Student: What is the starting design, and how does it sit on its target?

Tutor: It is a nanobody against small ribosomal subunit protein bS16 from Acidobacteriota. Every structure and binding effect here is computed, not measured.

Student: I have this target sequence: MLAIRLARQGTSKKPFYRVLLLEKSSARNGRSLEILGTYNPVPNPALIDLNVERIEYWRSHGAQVSDTVANLLRRVKERATAAPAA

The nanobody, numbered sequentially rather than by an antibody scheme, begins as: QVQLVESGGGLVQAGGSLRLSCAASGSISSFSTMGWYRQAPGKQRELVAVIFNNGLTAYADSVEGRSTISSDNAKNTVYLQLSSLKPEDTAVYYCNAFLMGKRFSSPSKYYWGQGTQVTVSS

Co-folded model of the target and the binder:
Amino acid sequence: MLAIRLARQGTSKKPFYRVLLLEKSSARNGRSLEILGTYNPVPNPALIDLNVERIEYWRSHGAQVSDTVANLLRRVKERATAAPAA
Amino acid sequence: QVQLVESGGGLVQAGGSLRLSCAASGSISSFSTMGWYRQAPGKQRELVAVIFNNGLTAYADSVEGRSTISSDNAKNTVYLQLSSLKPEDTAVYYCNAFLMGKRFSSPSKYYWGQGTQVTVSS
């Protein structure tokens, strides 16, 4: 079963996260298959860099998206709809 | 501009085997994934198998245990070995390559081949 979740890559003083596609197994840690984005909460506003199209592609093929990643997707969508029209 | 060309399709009896090939016009090591999809008449295109640039693979449940995806970087070619073929495996098989943008939010590119017909007779 495929899953999409955050994985911590930074230190305790400088948190930094990757959004990963994982193959879930009976072990608690799944195999990392693909990097789908990054989340840097340190700056204001936080830096969220997601391949939204690719995440939705995997979701349509049965990947389970964690609540935390779903929140990042919602925040990215809200930022996009709040942008001024060109 | 990357071109993908599939070959190896044809008519095969149930229980038989085929190896599909997908030759790329550029280096396949630059893609995040390469994979195989299939589309039977009247059905949606579905994932069959995918190989990631770190060498890991994933398979649809319908072909797991009966298929192997592999790559040959020197020939810029990805293979799909199908065995124990069933009439349900009859479809057009498409090669796909995915190139992630420089930033994750940058536009990504998907490349598709023209497809190769696999027909499994009973």

Tutor: Binder F52 and L56, in CDR2, rest on a patch around target L33. CDR3 lays F104 across target I35 to T38 and D49 to N51. Binder T33, Y37, L47, F98 and Y110 meet the target helix bearing E53, R54, Y57 and H61.

Student: What does the binder replacement N54R do?

Tutor: It is predicted to be severely damaging. This CDR2 asparagine only grazes target S32 and L33, and with arginine the variant cannot be placed reliably. Those light contacts don't explain the loss.

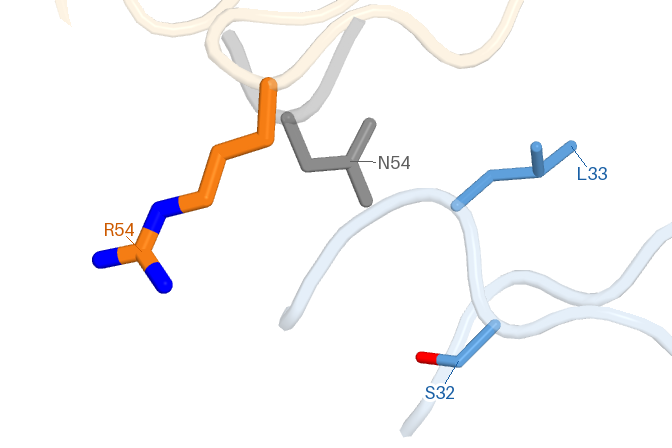
N54R overlaid on the parent pose near target S32 and L33, with the old side chain gray, the new one orange and target residues blue. In every panel, a dashed line is a polar contact in that particular model; the text follows the consensus of the predictions, so the two can differ.

Student: And F52L, nearby?

Tutor: Heavy damage is predicted. The binder's ring lies against target L21, L33, E34 and W58. Leucine, though also hydrophobic, may be too small to fill that patch, and no dependable arrangement emerges.

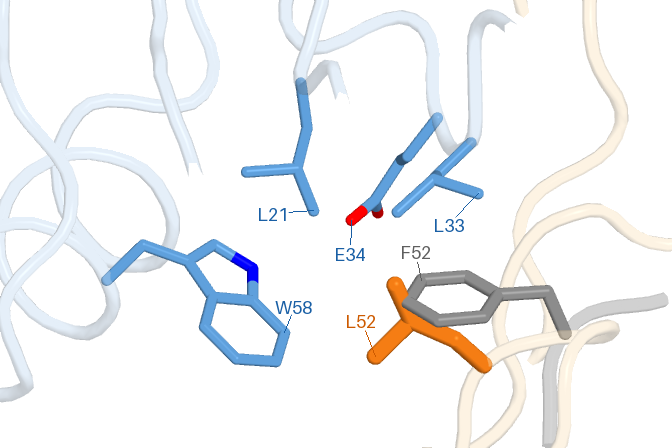
F52L beside target L21, L33, E34 and W58.

Student: How about N54I?

Tutor: This too is predicted to be very damaging, leaving the pose uncertain. Charged and hydrophobic replacements both fare badly, so asparagine may support the loop's shape more than it grips target S32 and L33.

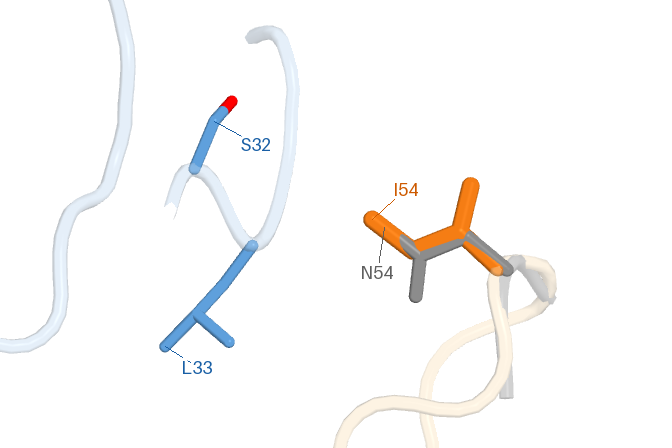
N54I overlaid on the parent pose near target S32 and L33.

Student: What if N54T, R103N and S108T come together?

Tutor: The combination is predicted to be strongly damaging. In the parent sequence, CDR3's S108 hydrogen-bonds to target N51 and R103 brushes target D49. The variant has no trustworthy pose, and no single replacement can be blamed.

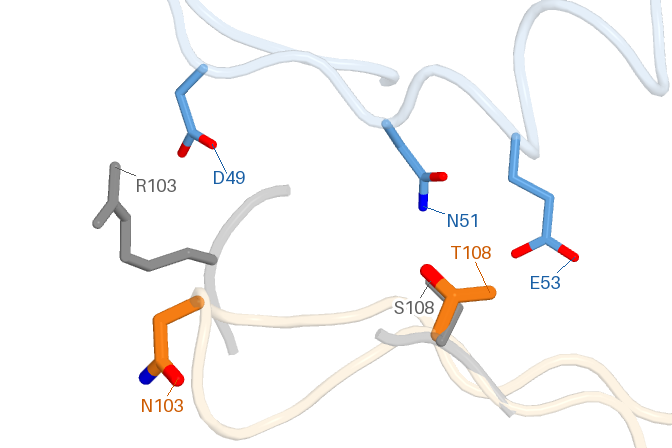
S108T and R103N overlaid on the parent pose near target D49, N51 and E53.

Student: What about F52Y, M100F and F104Y?

Tutor: Again the prediction is severe damage. All three binder positions supply nonpolar contact, M100 against target E34 and N51. Added hydroxyls or bulk might crowd these sites, but without a credible complex the cause stays open.

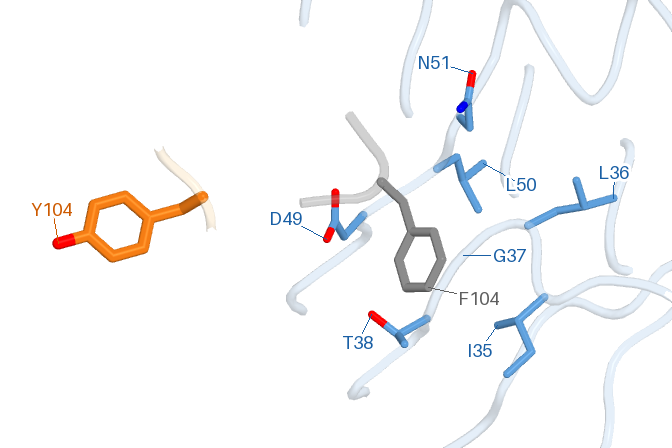
F104Y overlaid on the parent pose near target I35 to T38 and D49 to N51.

Student: And R103T alone?

Tutor: It is predicted to be highly damaging, with no settled pose. The binder's arginine scarcely reaches target D49, so the contacts offer little explanation.

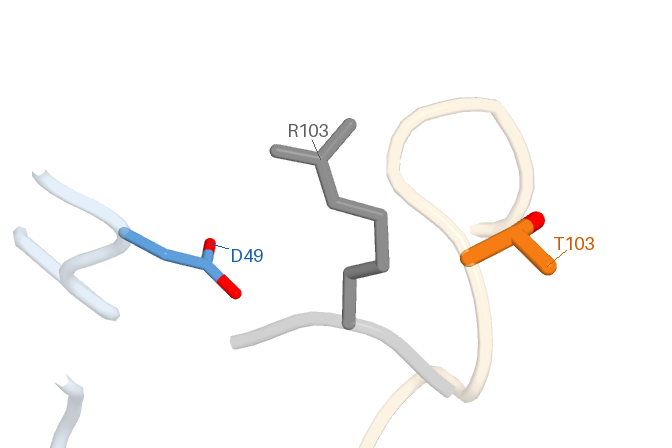
R103T overlaid on the parent pose near target D49.

Student: How does M100L fare?

Tutor: A strongly damaging effect is predicted. The binder's methionine lies along target E34 and N51, whereas the leucine variant docks unconvincingly. Perhaps this polar spot suits an unbranched, flexible chain.

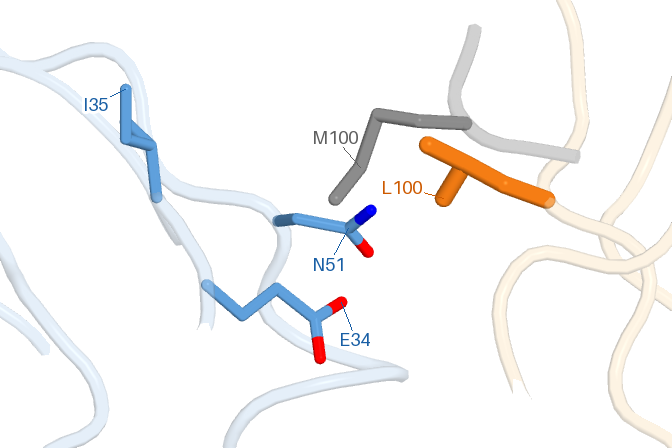
M100L beside target E34, I35 and N51.

Student: What happens with Y110D?

Tutor: It is predicted to be very damaging, and the placement becomes doubtful. This CDR3 tyrosine leans on target E53. Aspartate removes the ring and would put a negative charge near another, plausibly causing repulsion.

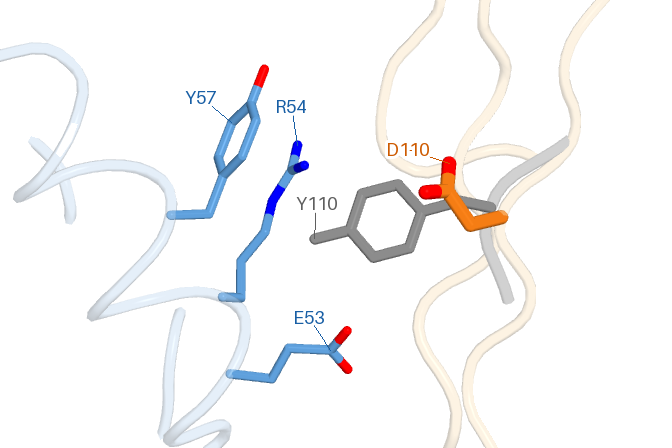
Y110D overlaid on the parent pose near target E53, R54 and Y57.

Student: Suppose we combine T33D, M100Q and R103Y?

Tutor: That is predicted to be advantageous, and the variant becomes the parent sequence. In CDR1, binder D33 turns threonine's hydrogen bond with target R54 into a salt bridge, though it sits near the like-charged target E34. Binder Q100 trades methionine's packing for a hydrogen bond to target N51, while Y103 makes no lasting contact.

Elsewhere, binder Y37 gains contact with target H61, and Y110 with target R54. Against that, binder E64 nears the like-charged target E23, F104 leaves target T38, and the backbones of F104 and S105 lose their bonds to target D49. Better polar matching may explain the gain, but the credit cannot be divided.

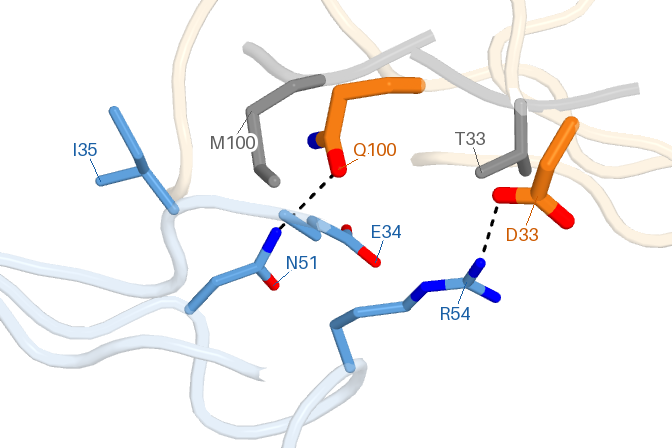
M100Q and T33D beside target E34, I35, N51 and R54.

Student: What of the binder's T57S?

Tutor: It is predicted to be damaging, though less drastically than the earlier losses. This CDR2 threonine skims target L33, and serine, lacking the methyl group, keeps no regular contact. That light touch may matter, or threonine may steady the strand.

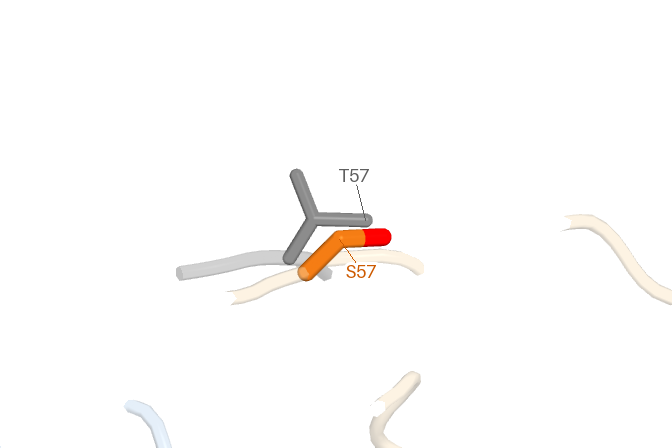
T57S, with no target residue close enough to draw.

Student: And T57N with S108H and Y110I?

Tutor: Together they are predicted to be severely damaging, giving no reliable pose. Binder T57 and S108 touch the target only lightly, but Y110 now hydrogen-bonds to target E53 and R54 and lies against both and target Y57. Isoleucine cannot make those bonds, making it a suspect, though an unproven one.

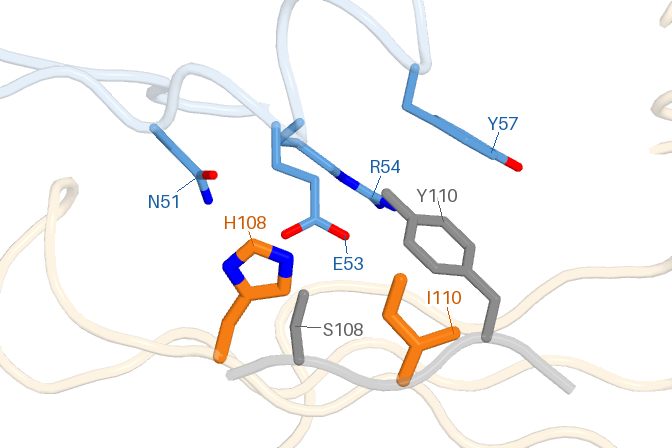
Y110I and S108H beside target N51, E53, R54 and Y57.

Student: What does F98S do?

Tutor: This replacement is predicted to be advantageous and joins the parent sequence. The CDR3 phenylalanine rests against target R54, whereas serine hydrogen-bonds to it. Binder R45 gains contact with target H61, L47 forms a backbone-to-backbone bond with that histidine, and Q100 switches its bond from target N51 to E34. The smaller, polar side chain probably lets the nanobody settle better against the helix.

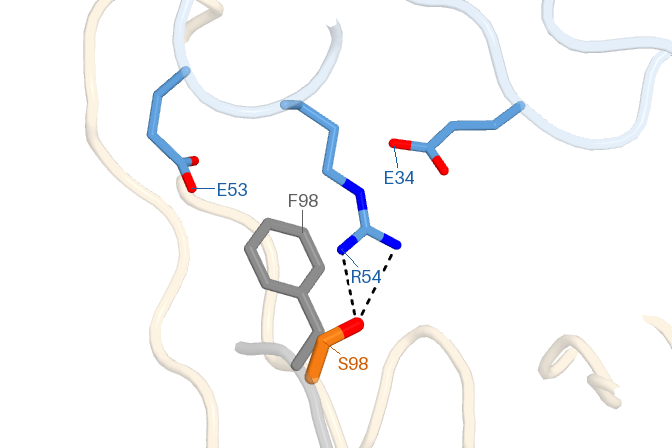
F98S beside target E34, E53 and R54.

Student: Next, S98T, S108N and Y110G?

Tutor: The prediction is heavy damage, with the pose in doubt. In the parent sequence, binder S98 bonds to target R54, the S108 backbone to target E53, and Y110 to both. Glycine strips away the tyrosine's side chain, a plausible cause that this combination cannot isolate.

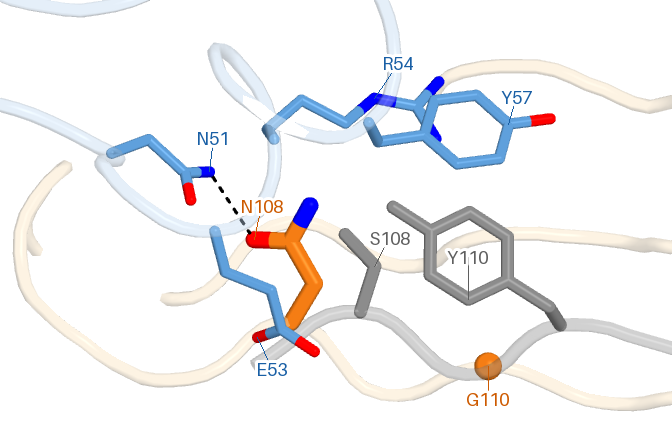
Y110G and S108N beside target N51, E53, R54 and Y57.

Student: How about Y59L?

Tutor: It is predicted to be tolerated, without gain, so the parent sequence stays. In CDR2, a backbone hydrogen bond to target E23 gives way to faint contact with target M1 and E23, and binder F104 slips off target L50. Neither lost contact seems essential.

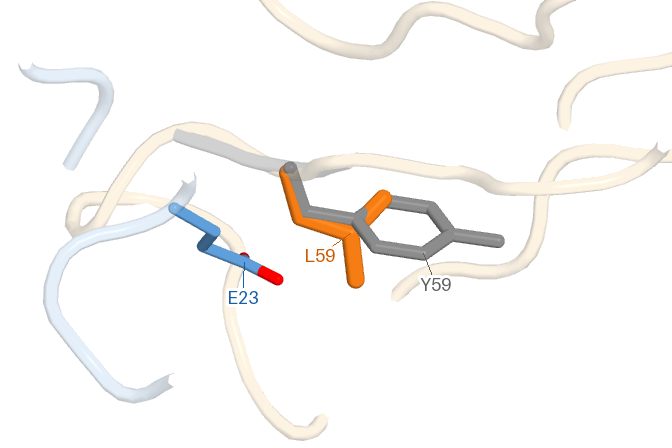
Y59L beside target E23.

Student: And F104A, S106T and S108N?

Tutor: The set is predicted to be tolerated, changing little, and is not kept. Binder A104 gives up the ring's broad contact and merely grazes target D49, while position 106 stays clear of the target. Binder N108, where serine offered a backbone bond to target E53, bonds to target N51 and E53 and rests on target R54.

Binder Q100 also gains a bond to the backbone of target I35, while Y59 loses its bond to target E23, and Y110 its bond to target R54. The new polar contacts may offset the missing ring.

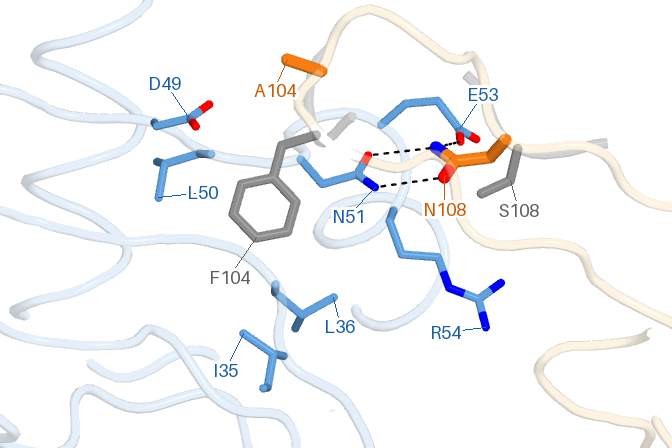
F104A and S108N beside target I35, L36, D49, L50, N51, E53 and R54.

Student: What comes of A58K?

Tutor: It is predicted to be strongly damaging. This CDR2 alanine sits just within reach of target L2, E23 and L33. Lysine could in principle pair with the glutamate, yet no convincing complex forms, suggesting too little room.

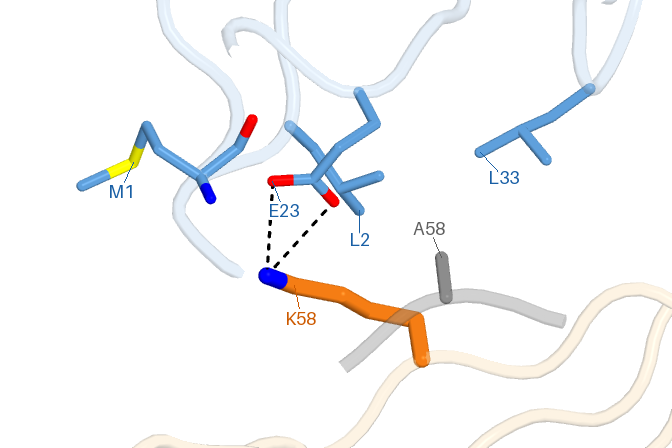
A58K beside target M1, L2, E23 and L33.

Student: And Y103G?

Tutor: A neutral effect is predicted, and it is not adopted. The binder's tyrosine has no persistent contact, and glycine only brushes target N51. The ring appears dispensable, although threonine's result in the starting design warns that not everything fits here.

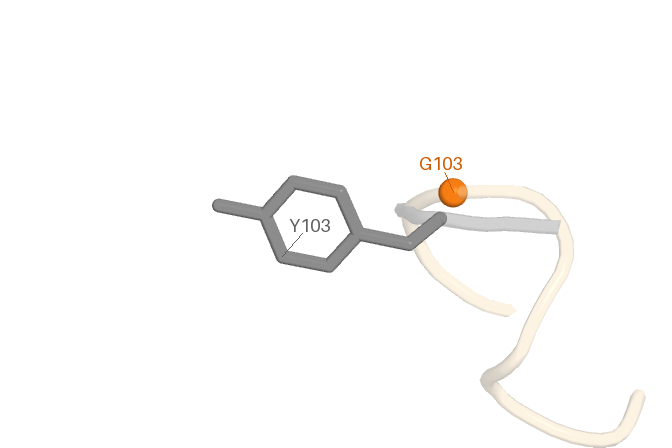
Y103G, with no target residue close enough to draw.

Student: What about L56M?

Tutor: It is predicted to be tolerated, leaving the parent sequence in place. The binder's methionine keeps leucine's contacts with target R31 and L33 and adds target S32. Either hydrophobic chain seems to serve.

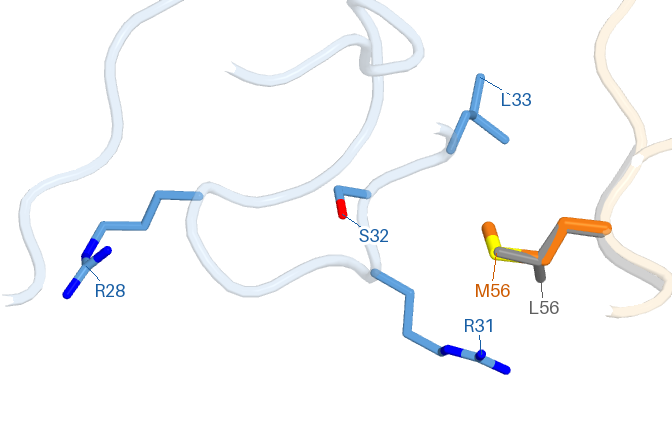
L56M beside target R28, R31, S32 and L33.

Student: And the binder's D33W?

Tutor: Severe damage is predicted, with no dependable pose. Tryptophan would remove the repulsion from target E34, but also the salt bridge to target R54. Its bulk probably suits poorly a site that accepts small, polar threonine or aspartate.

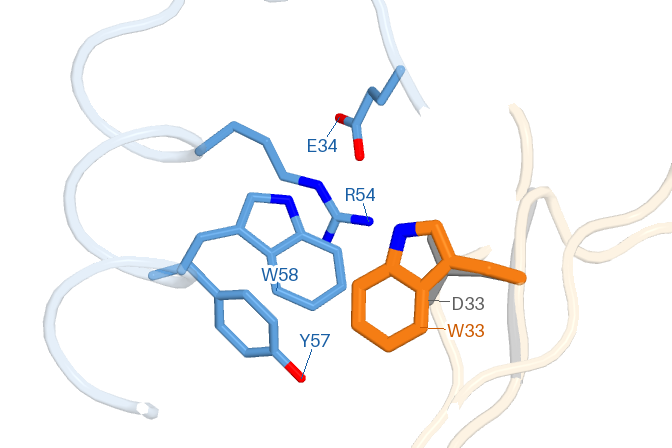
D33W overlaid on the parent pose near target E34, R54, Y57 and W58.

Student: Which design is best overall?

Tutor: The one carrying T33D, F98S, M100Q and R103Y. It is predicted to be far better than the start, with moderate confidence in its interface: QVQLVESGGGLVQAGGSLRLSCAASGSISSFSDMGWYRQAPGKQRELVAVIFNNGLTAYADSVEGRSTISSDNAKNTVYLQLSSLKPEDTAVYYCNASLQGKYFSSPSKYYWGQGTQVTVSS

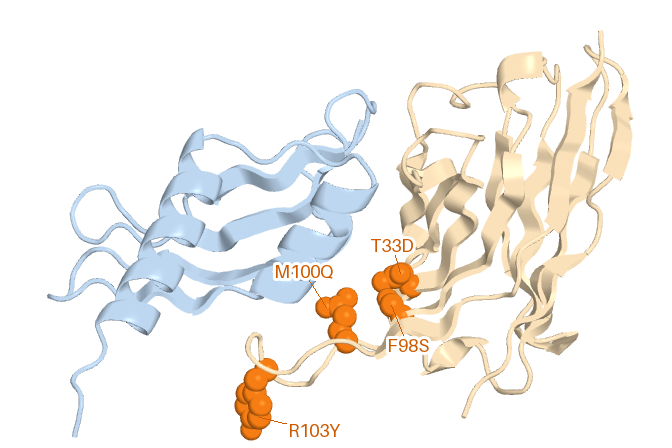
The final complex, with the target pale blue, the binder pale orange and side chains differing from the start as orange spheres.

Student: So what does this target want from a binder?

Tutor: The predictions favor small polar partners for target R54, namely binder D33 and S98, with Y110 spanning target E53 to Y57 and Q100 bonding to target E34. Framework residues Y37, R45, L47 and W112 cover the helix end around target Y57 and H61. The patch around target L33 favors phenylalanine at binder 52 and leucine or methionine at 56. Binder F104 covers much surface, but can go when accompanied by S106T and S108N.

The predictions also favor keeping binder N54, T57 and A58, however light their contacts. They argue against bulk at binder 33 or 58, leucine at 52 or 100, threonine at 103, and an acid at 110.